What a Nanobody Needs on a Strand-Rich Face

Let's start with an alanine. It sits in a strand of our target, and its side chain is about as small as side chains get. Around it are larger neighbors, many of them polar or charged. The target is a heavy-metal-associated domain-containing protein from Cytophagales, and the binder is a nanobody, a single-domain antibody. Everything here, structures and outcomes alike, is computed from modelled interfaces; nothing has been measured at the bench, and whether any of these designs really binds is unknown.

The target sequence: MERTEATIEALQLKVKGMSCQAGCANGIDNMLKQQDGIVKSTTTFDSGTSEIQYDKSKISEKEIIGLIEKRGFKAELKKEGK

The starting nanobody: QVQLVESGGGLVQAGGSLRLSCAASRSDDRLFSVGWYRQAPGKQRELVADILFFGDTNYADSVKGRFTIARDNAKNTAYLQMNSLKPEDTAVYYCNADLFGRPDGGLWGQGTQVTVSS

Computed backbone of the complex, before any changes:
């Protein structure tokens, strides 16, 4: 039986274009938590970052970036790991 | 059964230093994000500092410049270095952490007492 932990990774994105914590940053987290494969995210307006824990067997880094950009923000990879 | 274990509290004179540690009781329960909170008698629990998985930190205004949060992922441990302690820092300090791969809310430690005498 394959362990699900082996497909869980984390990434940190730099996110530009947010104007506040409540509307923009929390909105990104609310959208991401509805996506299959997102375990947890923390998007922070003050630092301009999103830290995301995800299942790479269900959703890709590129798809995550695309979802954020579809909401009108610019996102780029800053760090990744597991 | 997983739990967080705080250590390093105690009695110290004003101006002194203490270092608190927070570790998960099981090595398989990897820390993702970690925060230190404190609660003085008659007050609400308040955030002191937190640190994200990749090292980004946040501090309460009342402790900026005096406290430093750090983590050692190899030891699965987070630390709060408290310098220039004041009597107002007297409280029970709690560690709260999310665990890697678990979407539910974080775990709390039982707390460690810090007492700063004048």
């Amino acid at each position: 039986m394959e362990r699900t932990e082996a497909t869980i990774e984390a990434l940190q994105l730099k996110v530009k274009g947010m104007s506040c914590q409540a509307g923009c940053a929390n909105g990104i987290d609310n959208m991401l938590k509805q996506q299959d494969g997102i375990v947890k995210s923390t998007t922070t307006f003050d630092s301009g970052t999103s830290e995301i824990q995800y299942d790479k067997s269900k959703i890709s880094e590129k798809e995550i970036i695309g979802l954020i950009e579809k909401r009108g923000f610019k996102a780029e990879l800053k760090k990744e790991g597991k | 059964q997983v739990q967080l274990v705080e250590s390093g509290g105690g009695l110290v004179q004003a101006g002194g230093s203490l270092r608190l540690s927070c570790a998960a009781s099981r090595s398989d329960d990897r820390l993702f994000s970690v925060g230190w909170y404190r609660q003085a008698p008659g007050k609400q629990r308040e955030l002191v500092a937190d640190i994200l998985f990749f090292g980004d930190t946040n501090y309460a205004d009342s402790v900026k410049g005096r406290f430093t949060i750090a983590r050692d992922n190899a030891k699965n441990t987070a630390y709060l270095q408290m310098n220039s302690l004041k009597p107002e820092d007297t409280a029970v300090y709690y560690c709260n952490a999310d665990l890697f791969g678990r979407p539910d809310g974080g775990l709390w430690g039982q707390g460690t007492q810090v007492t700063v005498s004048s």

Numbers simply count along each chain, so they don't follow an antibody numbering scheme. Our alanine is the target's A10. In the starting model, the binder's F32 in CDR1, F53 and F54 in CDR2 and F100 in CDR3 all touch it. Around that center, the binder's L52 lies against the target's E51, D56 hydrogen-bonds to Q12, D98 forms a salt bridge with K40, and the backbone of G101 hydrogen-bonds to Q53. R30 reaches the backbone of K82. We change one binder residue at a time, always on the best design so far, which I'll call the baseline.

1. Trial 1 is L52→M, in CDR2. Versus the baseline, L52→M is predicted to bind better, so M52 is carried forward. In the model, L52 rests against the target's E51 alone, while M52 touches both E51 and T42. Methionine is a long, flexible, nonpolar side chain, and the added contact with T42 may be part of the gain.

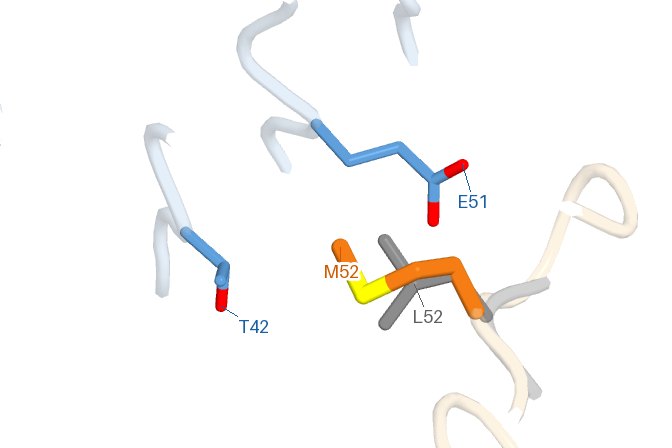
Close-up of L52→M, with the old side chain in gray, the new one in orange and the target's T42 and E51 in blue. Each close-up shows one of several predicted models, with close polar atoms joined by dashes; a bond that most other predictions lack is treated as absent in the text.

2. Trial 2 is F32→Y, in CDR1. In simulations of the complex with the target, the F32→Y variant is predicted to bind more favorably than the baseline, and Y32 is kept. F32 lies on the target's A10 and Q53. Y32 gives up A10 but keeps Q53 and gains K40 and E51. Tyrosine keeps the aromatic ring and adds a polar hydroxyl, which plausibly suits these polar and charged neighbors better.

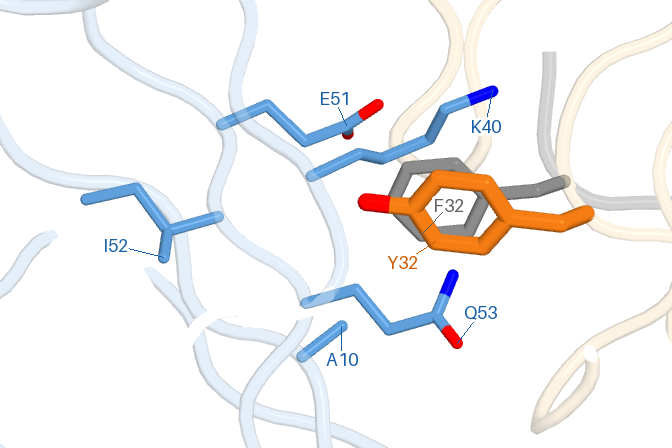
Close-up of F32→Y beside the target's A10, K40, E51, I52 and Q53.

3. Trial 3 is G101→R, in CDR3. Put simply, G101→R is predicted to make this binder hold the target far less tightly, and the baseline stays as it was. G101 contributes through its backbone, which hydrogen-bonds to the target's Q53. With R101, the modelling gives no placement we can trust, so there are no new contacts to read. Glycine has no side chain, and arginine's is long; a likely reason is that there is little room for it here.

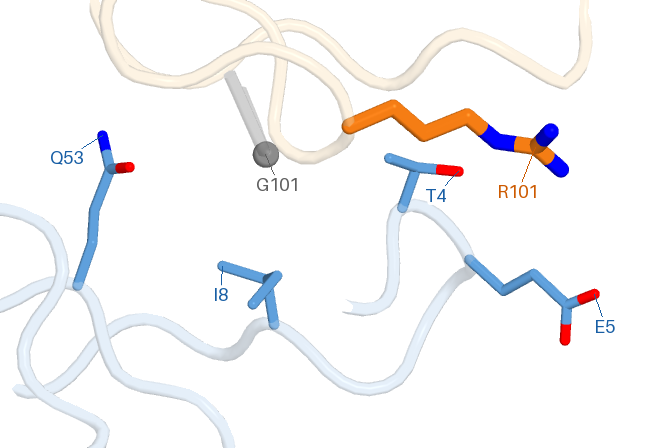
Close-up of G101→R, with the target's T4, E5, I8 and Q53.

4. Trial 4 is D98→S, also in CDR3. Versus the baseline, D98→S is predicted to bind worse, so D98 remains. D98 is negatively charged and forms a salt bridge with the target's positively charged K40. S98 is neutral and only grazes that lysine. The binder's Y32 also loses its contact with K40 in this model. Losing the opposite charge is the natural inference for the drop.

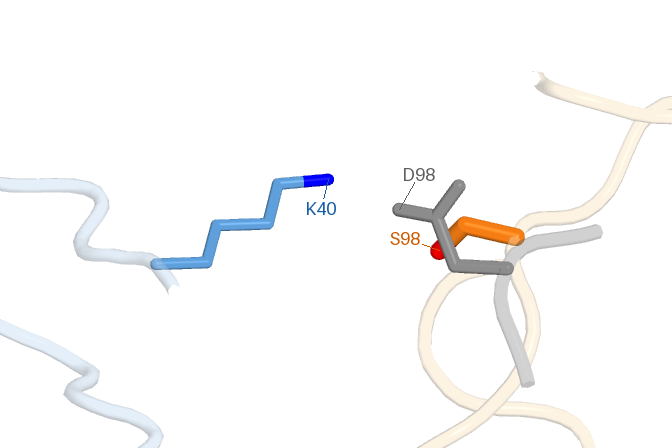
Close-up of D98→S facing the target's K40.

5. Trial 5 is G101→K, back at the CDR3 glycine. In simulations of the complex, the G101→K variant is predicted to bind far less favorably than the baseline, which is unchanged. The starting contact is again the backbone hydrogen bond from G101 to the target's Q53, and again no reliable pose comes out for the variant. Lysine, like arginine, puts a long side chain where there was none, so crowding remains a reasonable inference.

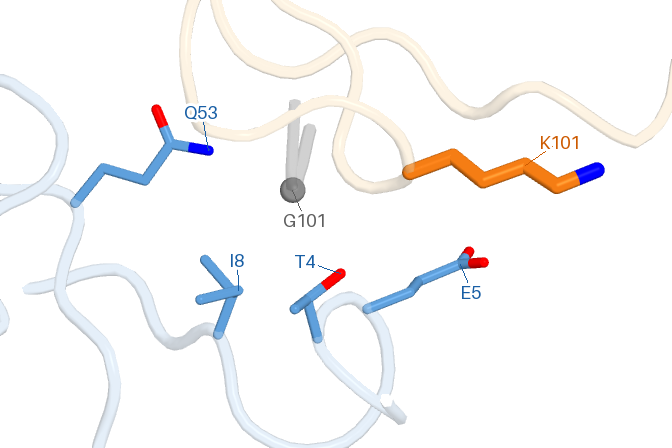
Close-up of G101→K, with the target's T4, E5, I8 and Q53.

6. Trial 6 is M52→L, which puts the original CDR2 residue back, now with Y32 present. Put simply, M52→L is predicted to leave binding about where it was, and the baseline keeps M52. Both side chains touch the target's T42 and E51 in this setting. Elsewhere, the binder's P103 picks up V39 while Y32 lets go of K40. Leucine and methionine are both nonpolar and similar in bulk, which fits a near tie.

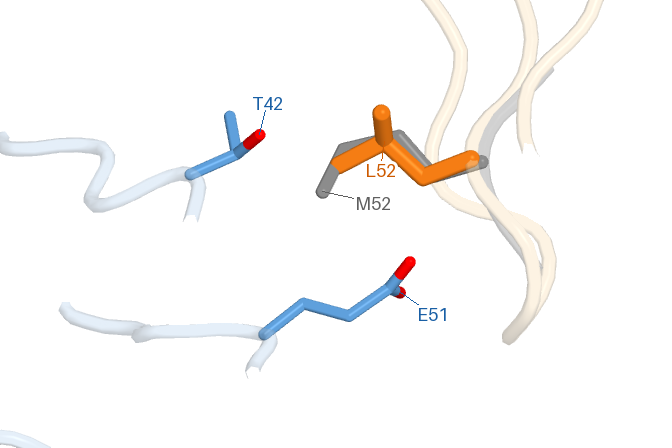
Close-up of M52→L against the target's T42 and E51.

7. Trial 7 is Y32→R, in CDR1. Versus the baseline, Y32→R is predicted to bind far worse, so Y32 stays. Y32 lies against the target's K40, E51 and Q53; for R32 the model offers no dependable position. Arginine has no aromatic ring, and its positive charge would sit near another in K40. That may count against it, although E51 close by carries the opposite charge, so this reading is tentative.

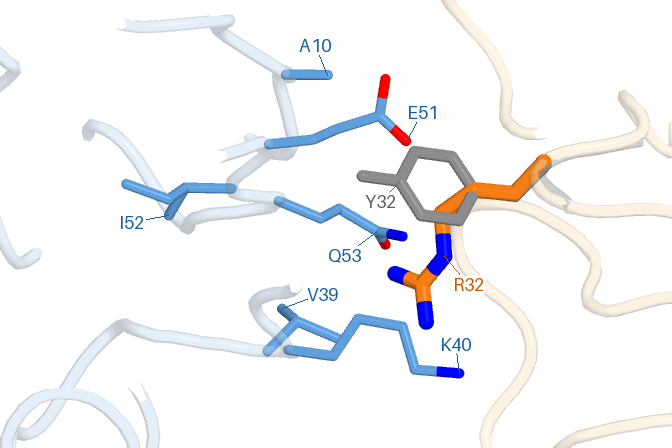
Close-up of Y32→R, with the variant laid onto the earlier design's pose, near the target's A10, V39, K40, E51, I52 and Q53.

8. Trial 8 is Y32→I, at the same CDR1 position. In simulations of the complex, the Y32→I variant is predicted to bind far less favorably than the baseline, and Y32 holds its place. The contacts at stake are the same ones, with the target's K40, E51 and Q53, and I32 yields no pose worth interpreting. Isoleucine is greasy, with neither a ring nor a hydroxyl, so it is probably a poor match for such polar company.

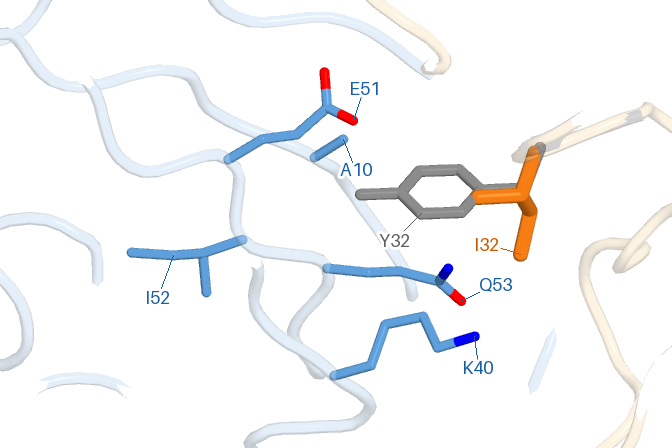
Close-up of Y32→I, with the variant laid onto the earlier design's pose, near the target's A10, K40, E51, I52 and Q53.

9. Trial 9 is F100→W, in CDR3. Put simply, F100→W is predicted to make this binder stick to the target more tightly, and W100 joins the baseline. In the design it replaces, F100 touches only the target's A10. W100 still covers A10 and also reaches I8, E9, Q53 and K82. Tryptophan has a larger aromatic surface than phenylalanine, and that wider coverage is the likely source of the gain.

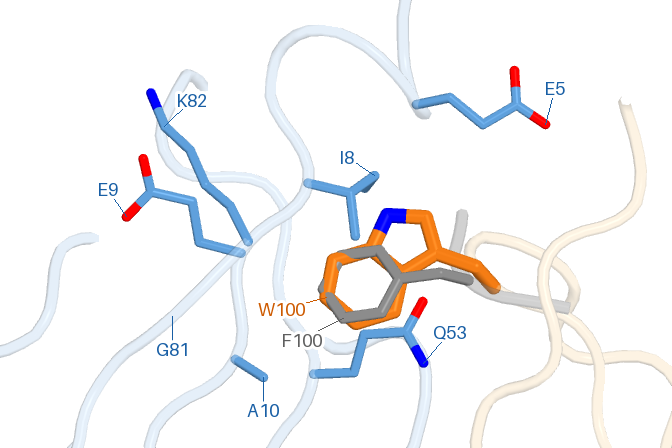
Close-up of F100→W over the target's E5, I8, E9, A10, Q53, G81 and K82.

10. Trial 10 is G101→H, right beside the new W100. Versus the baseline, G101→H is predicted to bind far worse, so the glycine stays. Its backbone hydrogen bond to the target's Q53 is what we start from, and H101 gives no pose we can rely on. Histidine is shorter than arginine or lysine, yet it is still much bulkier than glycine, so the same inference about limited room holds.

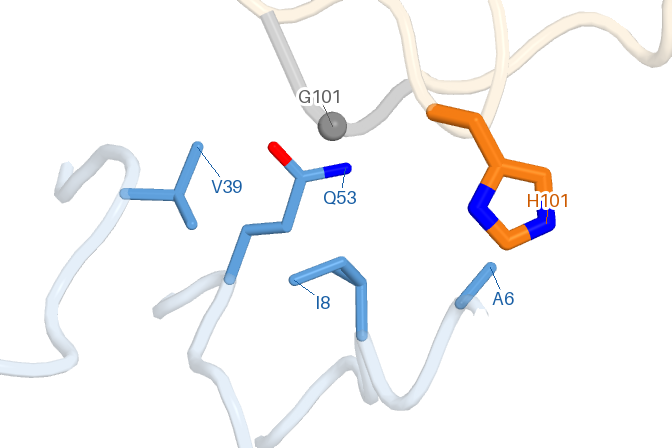
Close-up of G101→H, with the target's A6, I8, V39 and Q53.

11. Trial 11 is D56→E, in CDR2. In simulations of the complex, the D56→E variant is predicted to bind about as favorably as the baseline, which keeps D56. The partners change, though: D56 hydrogen-bonds to the target's Q12, while E56 hydrogen-bonds to S47 and T49 instead. Glutamate carries the same acidic group on a slightly longer side chain, so one set of polar partners seems to make up for the other.

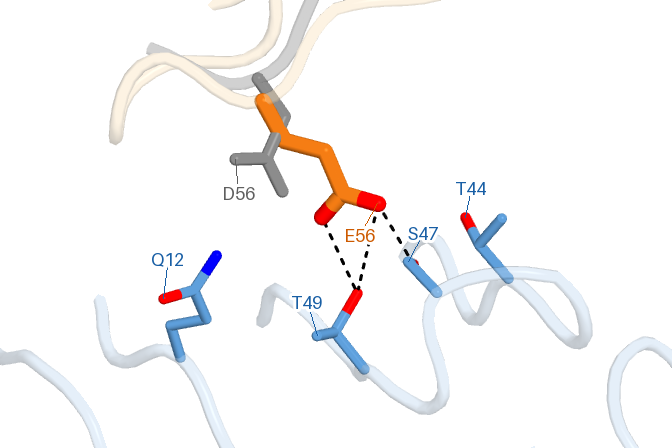
Close-up of D56→E among the target's Q12, T44, S47 and T49.

12. Trial 12 is F54→V, in CDR2. Put simply, F54→V is predicted to make this binder hold on far less tightly, and F54 remains. F54 lies across the target's A10, L11, Q12, E51, K79, E80 and G81, and its backbone hydrogen-bonds to E51. V54 has no trustworthy pose. Valine is smaller and has no ring, so it probably can't cover the same broad patch.

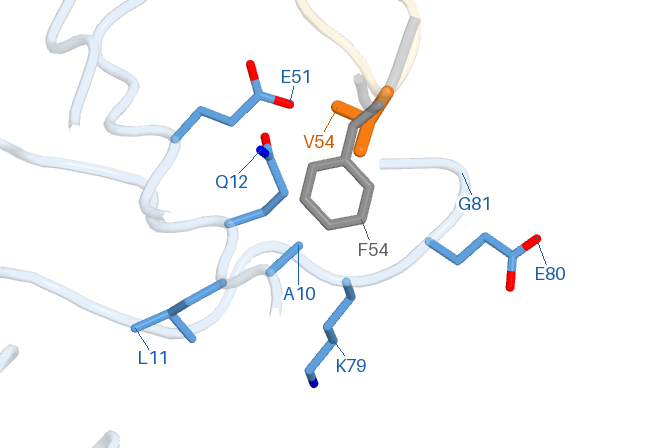
Close-up of F54→V, with the target's A10, L11, Q12, E51, K79, E80 and G81.

13. Trial 13 is D56→T, a second change at that CDR2 acid. Versus the baseline, D56→T is predicted to bind worse, so D56 is retained. The hydrogen bond to the target's Q12 goes, and T56 only skims Q12, S47 and T49. Elsewhere, the binder's R30 gains a hydrogen bond to the backbone of K82, while Y32 loses one to E51. Threonine is polar but lacks the acidic group, which may be why it falls short.

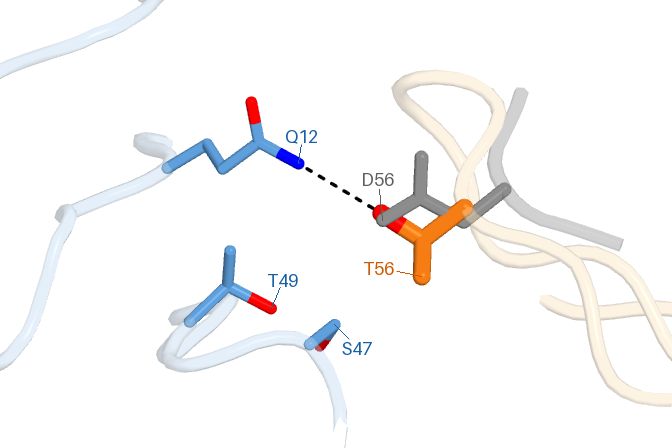
Close-up of D56→T near the target's Q12, S47 and T49.

14. Trial 14 is F54→W, again in CDR2. In simulations of the complex, the F54→W variant is predicted to bind far less favorably than the baseline, and F54 stays. The same broad patch, from the target's A10 to G81, is at stake, and W54 cannot be placed with confidence. Tryptophan is aromatic too, so a ring alone is not enough here; its extra size may be the difficulty.

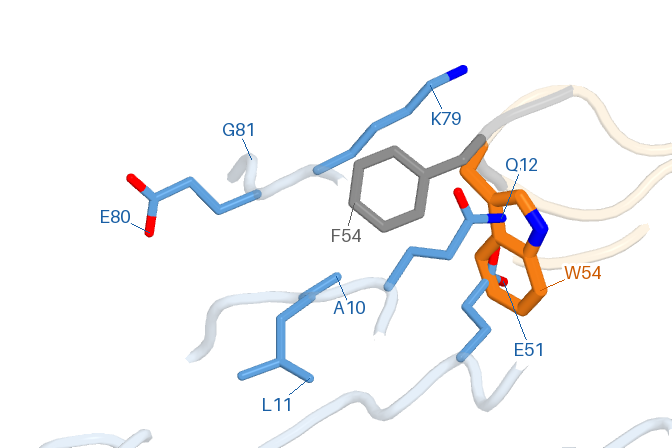
Close-up of F54→W, with the variant laid onto the earlier design's pose, near the target's A10, L11, Q12, E51, K79, E80 and G81.

15. Trial 15 is F54→G, at the same position. Put simply, F54→G is predicted to make this binder grip the target far less tightly, so the baseline does not move. Glycine has no side chain to lay over A10 and its neighbors, and the model settles on no clear pose. The loss of that whole nonpolar surface is the simplest inference.

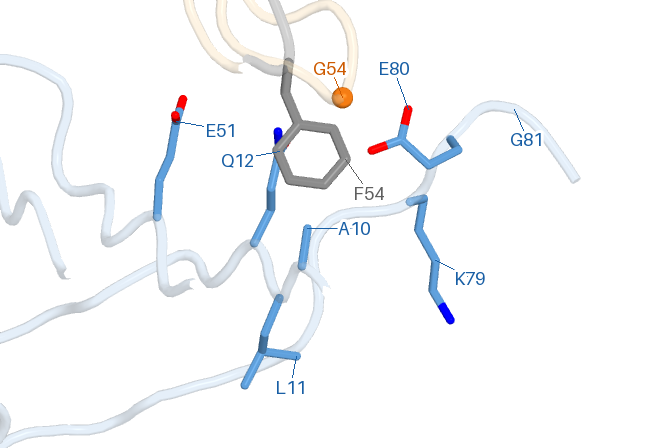
Close-up of F54→G, with the target's A10, L11, Q12, E51, K79, E80 and G81.

16. Trial 16 is R30→Q, in CDR1. Versus the baseline, R30→Q is predicted to bind far worse, and R30 is kept. Here the contacts don't help us: R30 brushes only lightly against the target's K82, and Q30 does just the same. The change removes a positive charge, but nothing in the modelled interface shows why that should cost so much.

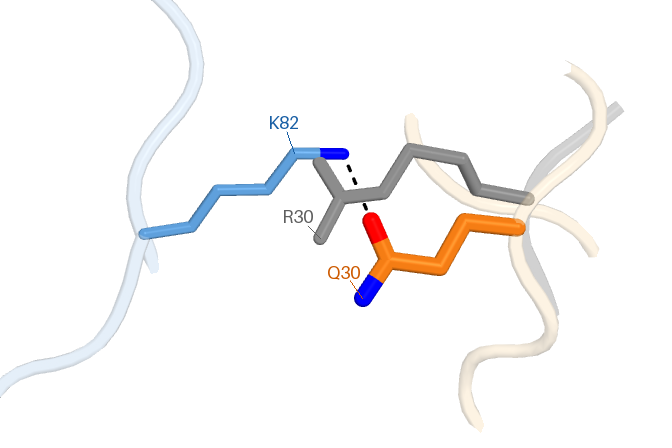
Close-up of R30→Q beside the target's K82.

17. Trial 17 is P103→W, in CDR3. In simulations of the complex, the P103→W variant is predicted to bind far less favorably than the baseline, so P103 stays. P103 makes only slight contact with the target's V39, and W103 has no pose we can trust. Tryptophan is far bulkier than proline, and that bulk may not fit, but so little contact beforehand leaves the size of the loss largely unexplained.

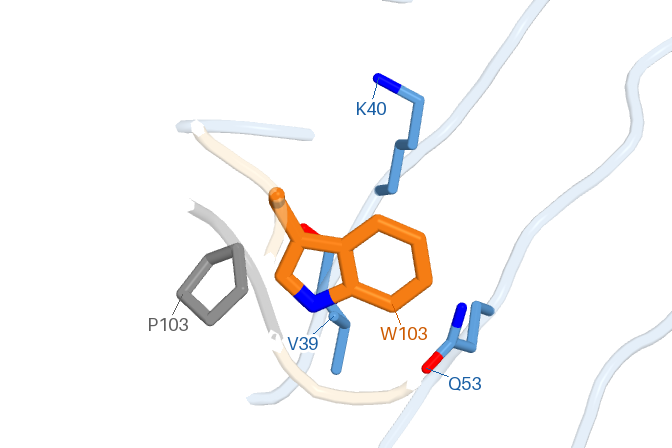
Close-up of P103→W, with the variant laid onto the earlier design's pose, near the target's V39, K40 and Q53.

So the overall best is the design from trial 9, carrying L52→M, F32→Y and F100→W. It is predicted to bind far better than the starting nanobody, though its modelled interface deserves only moderate confidence.

The final nanobody: QVQLVESGGGLVQAGGSLRLSCAASRSDDRLYSVGWYRQAPGKQRELVADIMFFGDTNYADSVKGRFTIARDNAKNTAYLQMNSLKPEDTAVYYCNADLWGRPDGGLWGQGTQVTVSS

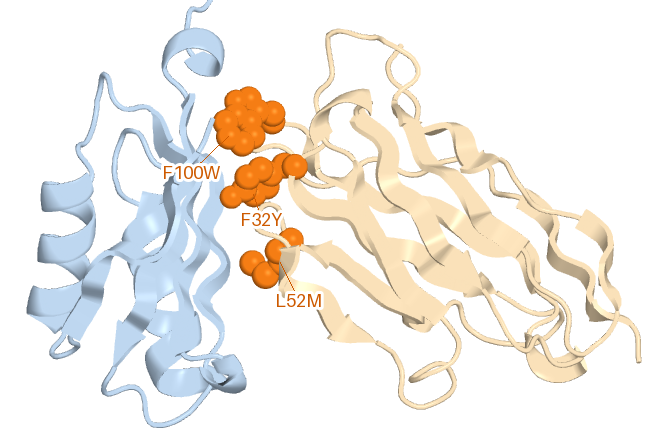
The whole final complex, with the target in pale blue, the binder in pale orange and the side chains that differ from the start as orange spheres.

What does this target want from a binder? The predictions favor an aromatic center over A10, with each ring matched to its place. Position 54 wants phenylalanine: valine, glycine and tryptophan are all predicted to be far worse. Position 100 favors the broader tryptophan, which spreads from I8 to K82. F53 also touches A10 and hydrogen-bonds to E51 through its backbone, but no trial tests it.

Around that center, polarity matters. Position 32 favors tyrosine, a ring with a hydroxyl, near E51 and Q53; phenylalanine does less well there, and arginine and isoleucine do far worse. Position 98 favors an acid facing K40, though serine is the only alternative tried. Position 56 also favors an acid, and aspartate and glutamate come out about even. Position 52 takes a mid-sized nonpolar side chain against T42 and E51: methionine is predicted to beat leucine in the starting design, but the two nearly tie once Y32 is present.

As for what to avoid, keep side chains off position 101, where glycine's backbone meets Q53 and arginine, lysine and histidine all fare far worse. Leave P103 alone rather than trying tryptophan there. Keep R30 too, with the honest note that its modelled contacts don't tell us why.